The target is uroporphyrin-III C-methyltransferase from Alphaproteobacteria.

Target sequence: MHSPISIGRVYEPSSPDDGLRVLVDRLWPRGLSKNEAAVDLWPKDITPSSELRKLYHSGSMSWDDFYKAYQRELNAADDALQAFEQTVSGRCLRLLTAAKNLERNHAVVLREVLLRRARG

Starting antibody Fv, numbered sequentially along each chain: VH: QVQLVQSGAEVKKPGSSVKVSCKASGGTFNIYGISWVRQAPGQGLEWMGGIIPSEGTTNYAQKFQGRVTITADESTSTAYMELSSLRSEDTAVYYCARRIYFVFVKEDRHVSLPIIWGQGTTVTVSS VL: QSALTQPASVSASPGQSITISCTGTSSDVGRYNFVSWYQQHPGKAPKLLIFDVIFRRSGVSHRFSGSKSGNTASLTISGLQAEDEADYYCASGVNSNKQVFGTGTKVTVL

The two are predicted to dock like this:
């Protein structure tokens, strides 16, 4: 059974198996046109805040603290998450990010929040 | 949960300006778009404009272009709407609202939906 | 930019169903499925009921439903109740930061 939500780098080529390609970065990836990125949906309201992103990238915040803070932002954005969930309902998703570390990034946090909300 | 609290009612003379504030609490303000909508007595809702604070992007309804200025201060989680050269027909309740901002990239379609509304600010313009 | 056209008023008895139309153009209602519906009771701020034509906001009664055909979106209220007496507005996005509201419909419960 395929996972309904996968994570990948936006710079990697698309695949027919990706489903809906969702950019989850606050900023558009440098050096990619719309056609090259093949992004379907860019739900800016559920990406990490500019403040939180800057704190984590500056090294001022641990991964664990970032994880908790971004979860907190998402919990406060229930209406935006509901709108996103309805928009993508019934589709496999591939969450796309420019982040190089695919084990520790905001897409991992968002995936876990979406999966938790789907089980409840 | 986000709440929007607006500044109090104002009585203004024609030709003057009004600045209404809209403070967000109970959540993260700086990633949300803010819209301003007014409603004259006995009339419908009328979109005035909006701002995306983190991007500094503003857009105004043509009717209000040149008279309305929308700004935001992320440090205080507050948005502002200033309407200048007031006329009696500007008498209305002014609402701020938080909106969703999604982009359907291939269609170049930007979705903006007011979902959480402030309590409204009554502005009365009379001589 | 013209307001979307709604009937000025609709009335029905408790338990009946009503439908409110919202007519735009091929560049707003007819272009994409980004129509929303708001309920407003006297003296209160508007409340979002339906977004993206058919999706109910969390906590909104299943008696409210939406649909669209061509340039016209519709809100249906089934099993009409006294508390449904309010003004109803549709809205459609035009682009990233622009929006247009409908003219509004007063619903009266007889």
């Amino acid at each position: 059974m395929h996972s309904p939500i996968s994570i990948g780098r936006v710079y990697e080529p698309s695949s027919p198996d990706d489903g809906l390609r969702v950019l989850v970065d606050r900023l558009w990836p440098r050096g990619l046109s719309k056609n090259e990125a093949a992004v379907d949906l860019w739900p800016k309201d559920i990406t990490p805040s500019s403040e939180l992103r800057k704190l984590y990238h500056s090294g001022s915040m641990s991964w664990d603290d970032f994880y908790k803070a971004y979860q907190r932002e998402l919990n406060a954005a229930d209406d935006a998450l509901q709108a996103f969930e309805q928009t993508v309902s019934g589709r496999c998703l591939r969450l796309l990010t420019a982040a190089k570390n695919l084990e520790r990034n905001h897409a991992v946090v968002l995936r876990e929040v979406l999966l938790r909300r789907a089980r409840g | 949960q986000v709440q929007l609290v607006q500044s109090g009612a104002e009585v203004k003379k024609p030709g003057s300006s009004v600045k209404v504030s809209c403070k967000a609490s109970g959540g993260t303000f700086n990633i949300y778009g803010i819209s301003w909508v007014r409603q004259a007595p006995g009339q419908g809702l009328e979109w005035m404009g909006g701002i995306i604070p983190s991007e500094g992007t503003t857009n105004y309804a043509q009717k209000f272009q040149g008279r309305v200025t929308i700004t935001a201060d992320e440090s205080t989680s507050t948005a502002y709407m200033e309407l200048s050269s007031l006329r009696s027909e500007d008498t209305a309740v002014y609402y701020c609202a938080r909106r969703i901002y999604f982009v359907f990239v291939k269609e170049d379609r930007h979705v903006s939906l007011p979902i959480i509304w402030g309590q409204g600010t009554t502005v009365t313009v009379s001589s | 930019q013209s307001a979307l056209t709604q009937p000025a008023s609709v009335s029905a008895s408790p338990g009946q169903s009503i439908t409110i139309s919202c007519t735009g153009t091929s560049s707003d209602v007819g272009r994409y499925n980004f129509v929303s519906w708001y309920q407003q009771h006297p003296g209160k701020a508007p409340k979002l009921l339906i977004f993206d034509v058919i999706f109910r906001r969390s906590g909104v009664s299943h008696r409210f439903s939406g649909s669209k055909s061509g340039n016209t979106a519709s809100l249906t209220i089934s099993g009409l109740q006294a508390e449904d007496e309010a003004d109803y507005y549709c809205a459609s996005g035009v682009n990233s930061n622009k929006q247009v509201f409908g003219t509004g419909t007063k619903v009266t419960v007889l």

All structures and outcomes here are computed rather than measured, with each swap's effect inferred from a predicted interface.

## Variant 1

Problem: VH Ile31 only grazes target Arg26, while VH Ser54 hydrogen-bonds to it. What do VH Ile31Lys and VH Ser54Asp do together?

Solution: They are predicted to strengthen binding, and this design becomes the baseline for further swaps. Lys31 forms a salt bridge with target Glu73, hydrogen-bonds to the backbone of target Asp45 and Thr47, and packs against target Arg26 and Ser49. Its own backbone also bonds to that arginine. Asp54 pairs with target Arg26 and hydrogen-bonds to target Ser50. VH Glu55 gains a salt bridge to target Arg26, though VH Tyr101 loses its backbone bond to target Lys44. Complementary charges probably explain the gain, but neither swap can be credited alone.

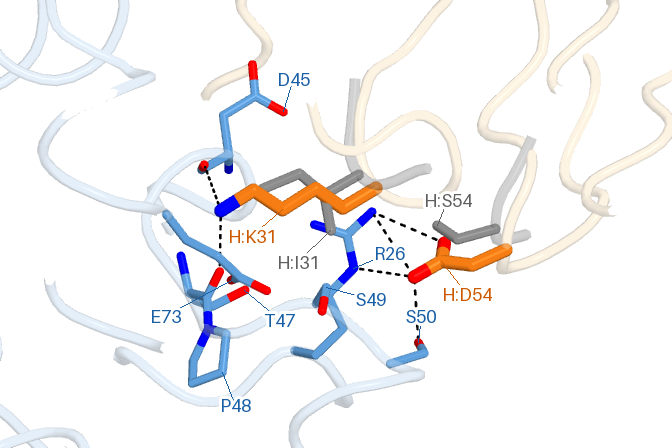
VH Ile31Lys and Ser54Asp near target Arg26, Ser50 and Glu73, with old side chains gray, new ones orange and target residues blue. Throughout, dashed lines are the polar contacts of just the one model drawn; the text goes by what most predictions agree on, which may be fewer bonds.

## Variant 2

Problem: In CDR-H3, VH Phe102 rests against target Pro43, Ala83 and Phe84. How does VH Phe102Val fare?

Solution: The modelled interaction gets weaker, so Phe102 stays. Valine only brushes target Leu41, Trp42 and Pro43. It is probably too short to cover the nonpolar surface that the ring reaches.

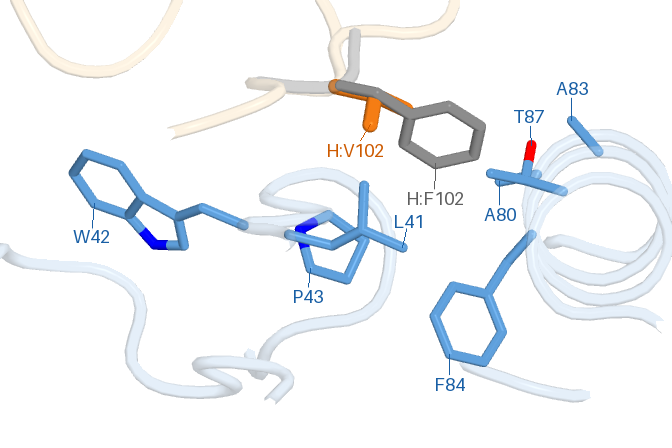
VH Phe102Val beside target Pro43, Ala83 and Phe84.

## Variant 3

Problem: VH Glu55 forms salt bridges with target Arg26 and Lys44, and VH Ile100 lies against target Asp79 and Ala80. What follows from VH Glu55Asp with VH Ile100Tyr?

Solution: The pair is expected to hurt considerably and is dropped. Asp55 has no stable target contact, Tyr100 meets target Asp45, Ala80 and Ala83, and VH Lys31 loses its bridge to target Glu73. The shorter acid may fall short of its partners, while the bulky ring may disturb its neighbors.

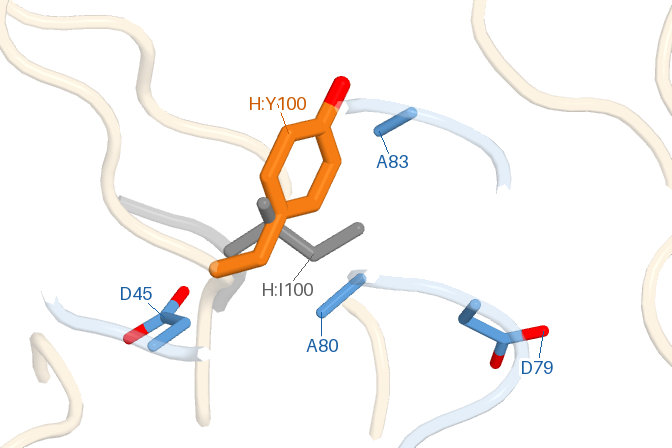
VH Ile100Tyr among target Asp45, Asp79, Ala80 and Ala83.

## Variant 4

Problem: VH Phe102Tyr adds a hydroxyl to the ring that contacts target Pro43, Ala83 and Phe84. What is the effect?

Solution: Predicted binding is about the same, and the baseline stands. Tyr102 retains the packing against target Pro43, and VL Ser58 gains a backbone hydrogen bond to target Gln82. Set beside the valine result, this suggests that an aromatic ring against the proline is what counts.

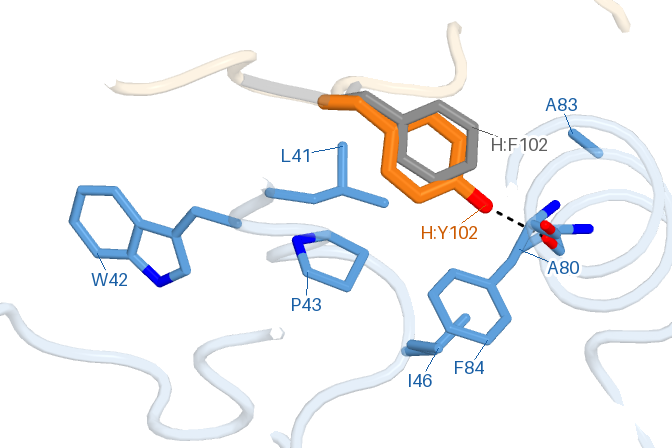
VH Phe102Tyr near target Pro43, Ile46, Ala83 and Phe84.

## Variant 5

Problem: VH Glu55 pairs with target Arg26 and Lys44, while the framework residue VL Phe51 touches target Ala83 and Gln86. How do VH Glu55Phe and VL Phe51Tyr compare with the baseline?

Solution: They are predicted to weaken binding, and neither is kept. Phe55 finds no lasting partner. Tyr51 stays against target Ala83 and hydrogen-bonds to target Gln86, and the VL Ser58 backbone bonds to target Gln82. The lost salt bridges plausibly outweigh these additions.

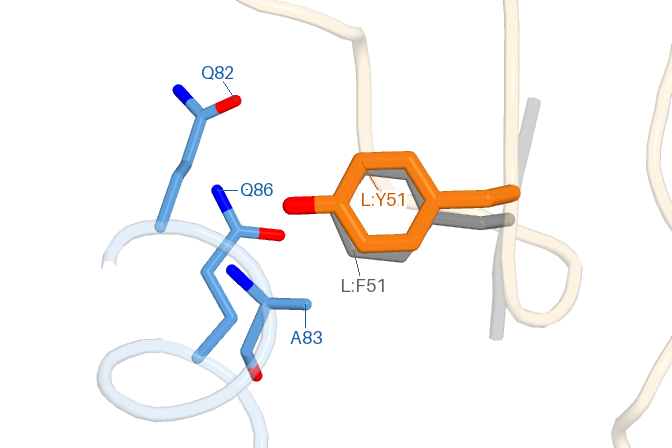
VL Phe51Tyr beside target Gln82, Ala83 and Gln86.

## Variant 6

Problem: VH Ile52 skims target Arg26. VH Val103 packs against target Trp42, and their backbones hydrogen-bond. What happens with VH Ile52Leu and VH Val103Pro?

Solution: The modelled interaction gets much weaker, and the baseline is retained. The binder cannot be placed reliably, so its new contacts are unknown. Proline is the likelier cause because it lacks the amide hydrogen used in backbone pairing, though the leucine may contribute.

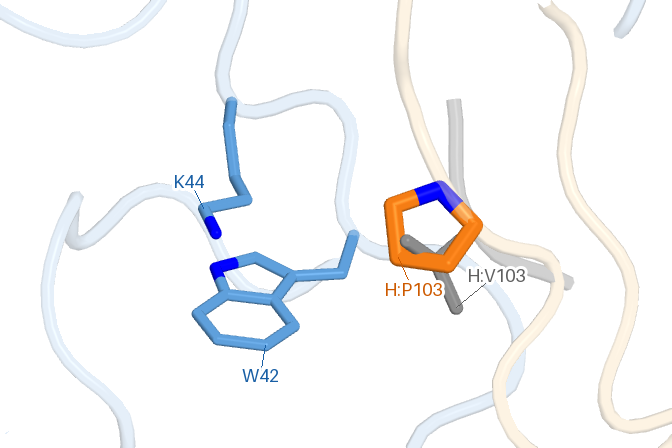
VH Val103Pro with target Trp42 and Lys44.

## Variant 7

Problem: VH Asp54 makes a salt bridge with target Arg26 and a hydrogen bond with target Ser50, while VH Ile116 hardly reaches target Asp79. What do VH Asp54Tyr and VH Ile116Phe bring?

Solution: They are expected to hurt badly and are discarded. Tyr54 lies against target Arg26 and Ser50 and hydrogen-bonds to target Arg53, while Phe116 remains peripheral. The salt bridge from VH position 54 disappears, as does that between VH Lys31 and target Glu73, which probably explains much of the decline.

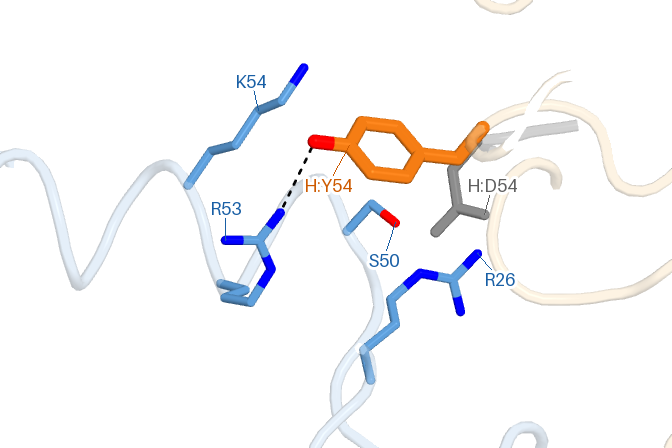
VH Asp54Tyr near target Arg26, Ser50 and Arg53.

## Variant 8

Problem: VH Phe102 contacts target Pro43, Ala83 and Phe84, and VL Phe55 in CDR-L2 leans on target Gln86. What comes of VH Phe102Tyr plus VL Phe55Tyr?

Solution: The modelled interaction is essentially unchanged, so both phenylalanines remain. Tyr102 still meets target Pro43 and Tyr55 still meets target Gln86, suggesting that the rings do the work and the hydroxyls add little.

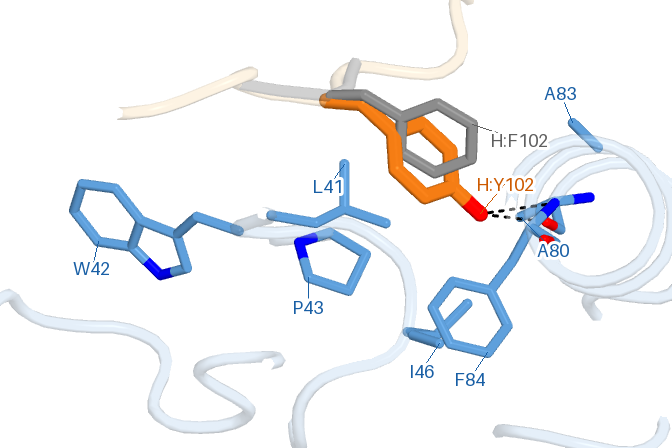
VH Phe102Tyr with target Trp42, Pro43, Ala83 and Phe84.

## Variant 9

Problem: VH Tyr32 lightly touches target Asp45, Glu73, Ala76 and Ala77, while VH Phe104 sits against target Leu41 and Thr87. How do VH Tyr32Phe and VH Phe104Ile fare?

Solution: They are expected neither to help nor to hurt, and are not adopted. Phe32 settles against target Ala77, whereas Ile104 only grazes target Asp40 and Leu41. A packing gain may offset a loss, or both swaps may matter little.

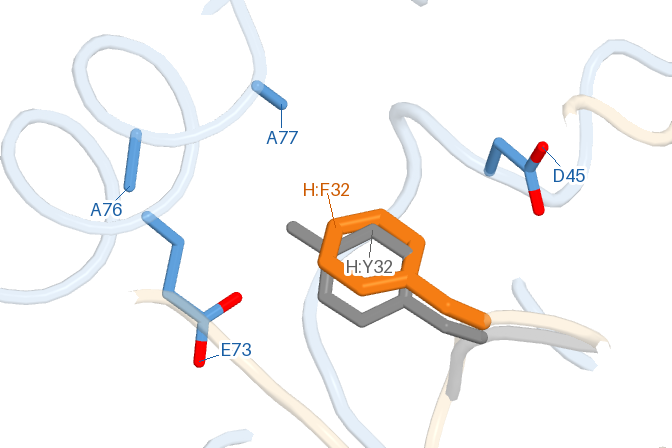
VH Tyr32Phe among target Asp45, Glu73, Ala76 and Ala77.

## Variant 10

Problem: VH Thr28 brushes target Ser49 and Glu73, and VH Asp54 engages target Arg26 and Ser50. What is the effect of VH Thr28Ile with VH Asp54Glu?

Solution: The modelled interaction gets stronger, and both swaps enter the baseline. Ile28 packs against target Glu73. Glu54 keeps the salt bridge to target Arg26, packs along it, and hydrogen-bonds to both the side chain and backbone of target Ser50. VH Tyr32 gains a bond to the target Asp45 backbone, while VH Glu55 loses its bridge to target Arg26. The acid's longer reach, the isoleucine's packing or both could be responsible.

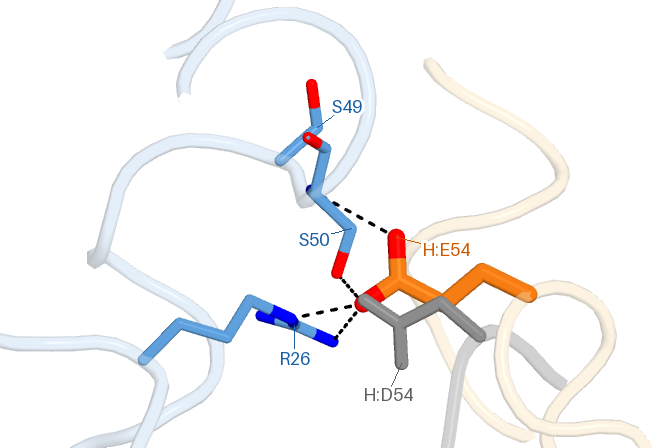
VH Asp54Glu beside target Arg26, Ser49 and Ser50.

## Variant 11

Problem: VH Tyr32 touches target Asp45 and bonds to its backbone, while VH Val103 pairs with target Trp42. What do VH Tyr32Lys and VH Val103Met do?

Solution: They are predicted to weaken binding sharply and are left behind. Met103 preserves valine's contacts, but Lys32 touches target Asp45 without the hydrogen bond. VH Lys31 loses its hold on target Asp45 and its backbone bond to target Arg26. Adjacent lysines may unsettle CDR-H1, although a cost from methionine cannot be excluded.

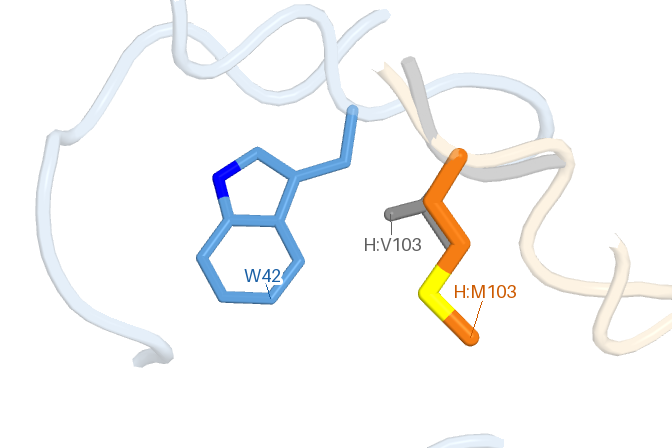
VH Val103Met against target Trp42.

## Variant 12

Problem: VH Gly27 scarcely contacts target Ala76, and VH Ile115 rests on target Asp79. What follows from VH Gly27Ala and VH Ile115Lys?

Solution: This pair is expected to hurt, so the baseline holds. Ala27 remains marginal. Lys115 lies against target Asp79 and bonds to its backbone, and VH Arg98 gains a salt bridge to that aspartate. However, VH Lys31, VH Lys106 and VL Phe51 lose packing against target Asp45, Val39 and Ala83, respectively. These scattered losses may outweigh the local gains.

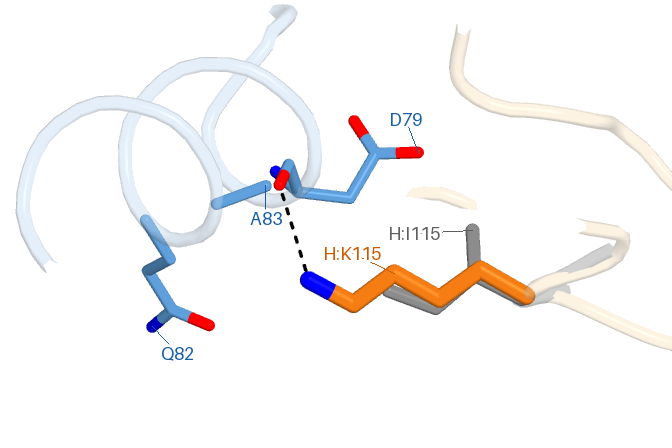
VH Ile115Lys near target Asp79, Gln82 and Ala83.

## Variant 13

Problem: VH Tyr32 hydrogen-bonds to the target Asp45 backbone, and VH Ile116 skims target Asp79. How does VH Tyr32His with VH Ile116Asn turn out?

Solution: The modelled interaction gets weaker, and neither swap is kept. His32 touches target Asp45 without the bond, and Asn116 makes little contact. VH Arg98 gains a bridge to target Asp79, but VH Glu54 and Lys106 lose some packing. Histidine may be too short to replace tyrosine's hydroxyl, though its effect is not isolated.

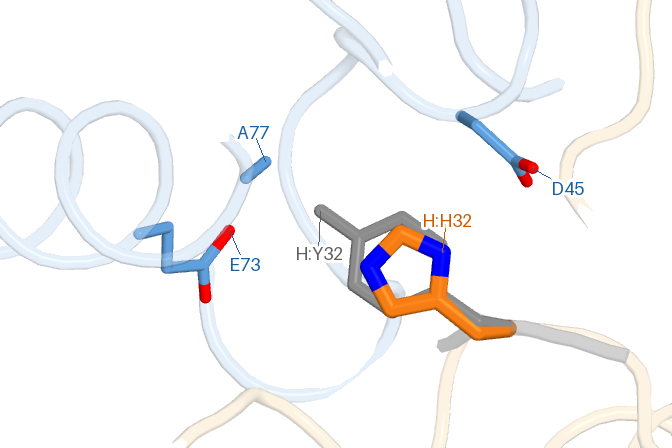
VH Tyr32His beside target Asp45, Glu73 and Ala77.

## Variant 14

Problem: VH Glu54 bonds with target Arg26 and Ser50, while VL Ser58 just reaches target Gln82. What happens with VH Glu54Leu and VL Ser58Tyr?

Solution: Binding is predicted to weaken greatly, leaving the baseline in place. Leu54 still lies against target Arg26, but the salt bridge and the bonds to target Ser50 vanish. Tyr58 packs against target Gln82, and VH Tyr32 loses its bond to target Asp45. As in variant 7, packing seems a poor substitute for the acid.

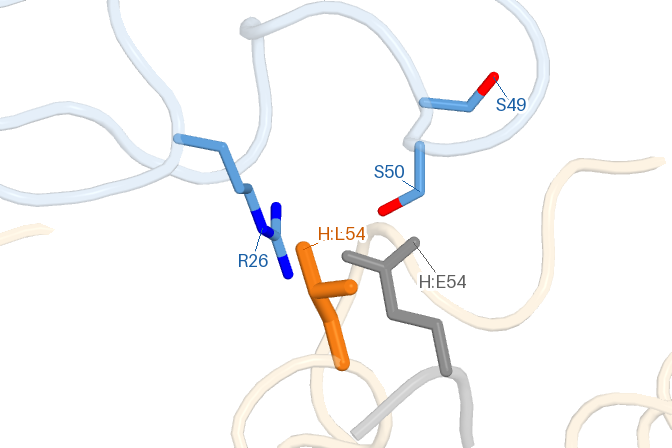
VH Glu54Leu near target Arg26, Ser49 and Ser50.

## Variant 15

Problem: VH Lys106 lies along target Ala38 and Val39 and forms a salt bridge with target Asp40. What does VH Lys106Arg do?

Solution: It is expected to hurt, so lysine stays. Arg106 keeps the bridge and bonds to the target Ala38 backbone but no longer packs against target Val39. Farther away, VH Tyr32 loses its bond to target Asp45, and VH Glu54 its packing against target Arg26. The larger charged group may shift the overall fit.

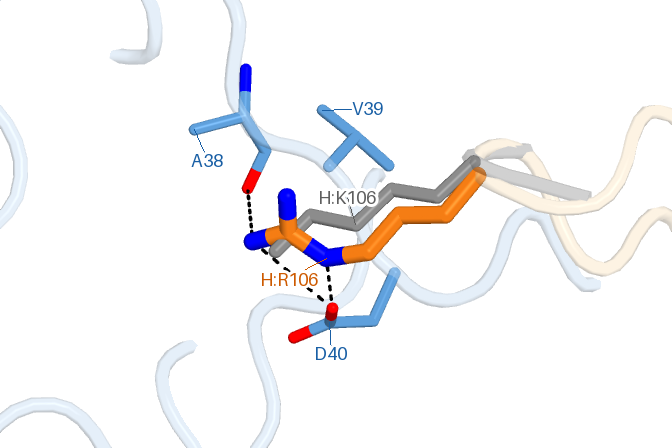
VH Lys106Arg alongside target Ala38, Val39 and Asp40.

## Variant 16

Problem: VH Phe104 contacts target Leu41 and Thr87. How does VH Phe104Tyr fare?

Solution: The swap is expected to help and joins the baseline. Tyr104 remains against target Leu41 but no longer packs against target Thr87. No new hydrogen bond appears, so the contacts do not explain the gain.

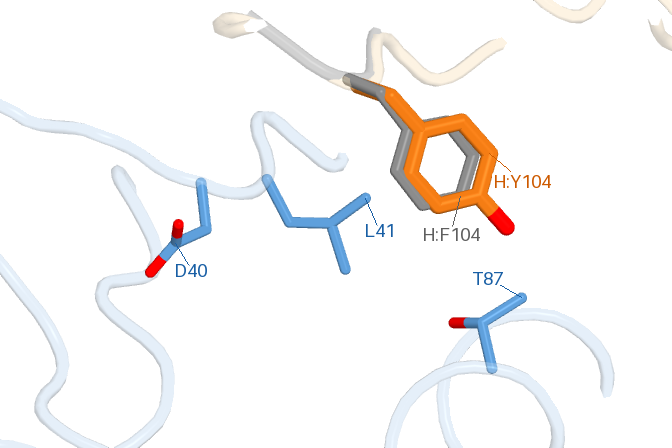
VH Phe104Tyr near target Asp40, Leu41 and Thr87.

## Variant 17

Problem: VH Val103 meets target Trp42 through packing and backbone pairing. What is the effect of VH Val103Glu?

Solution: It is predicted to weaken binding, and valine is retained. Glu103 preserves those contacts and adds a salt bridge to target Lys34, while VH Glu54 loses packing against target Ser50. The contacts give no clear explanation, but beta-branched valine may better support an extended backbone here.

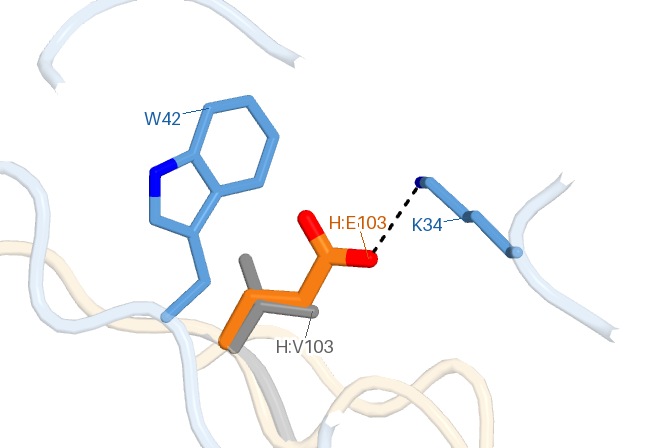
VH Val103Glu beside target Lys34 and Trp42.

## The final design

Variant 16 is the best overall, with predicted binding far stronger than at the start. It carries VH Thr28Ile, Ile31Lys, Ser54Glu and Phe104Tyr, and VL is unchanged.

Final sequence: VH: QVQLVQSGAEVKKPGSSVKVSCKASGGIFNKYGISWVRQAPGQGLEWMGGIIPEEGTTNYAQKFQGRVTITADESTSTAYMELSSLRSEDTAVYYCARRIYFVYVKEDRHVSLPIIWGQGTTVTVSS VL: QSALTQPASVSASPGQSITISCTGTSSDVGRYNFVSWYQQHPGKAPKLLIFDVIFRRSGVSHRFSGSKSGNTASLTISGLQAEDEADYYCASGVNSNKQVFGTGTKVTVL

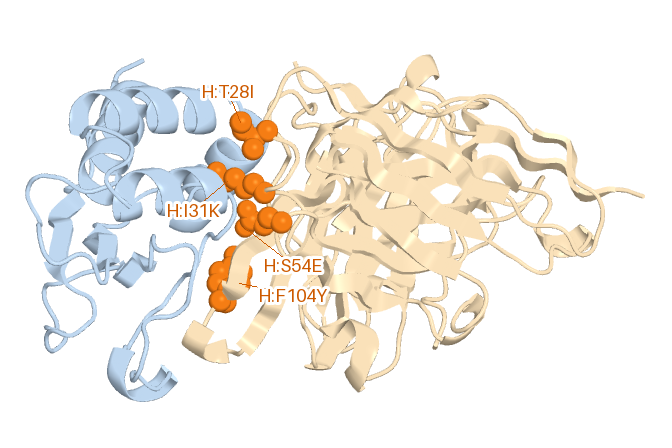
The whole final complex, with the target pale blue, the binder pale orange and side chains that differ from the start as orange spheres.

## What this target wants

The predictions favor a CDR-H3 that pairs its backbone with target Trp42 and Asp40 through VH Val103 and Val105. Around this core, they favor an aromatic ring at VH 102 against target Pro43, tyrosine at VH 104 against target Leu41, and lysine at VH 106 facing target Asp40.

They also favor matched charges in the other VH loops: Lys31 toward target Glu73, and an acid at position 54 toward target Arg26 and Ser50, with the best result from Glu54 combined with Ile28. VL Phe51 and Phe55 cover the target helix around Gln86. VL Arg57 and VH Asp108 pair with target Asp79 and Lys34, respectively, although neither is varied.

The predictions disfavor shrinking VH 102 to valine, replacing VH Val103 and putting arginine at VH 106. Removing the acid at VH 54, replacing VH Glu55, or putting lysine or histidine at VH 32 also looks costly, though that evidence comes only from paired swaps. An added salt bridge or hydrogen bond does not ensure stronger predicted binding, especially when established contacts slip elsewhere.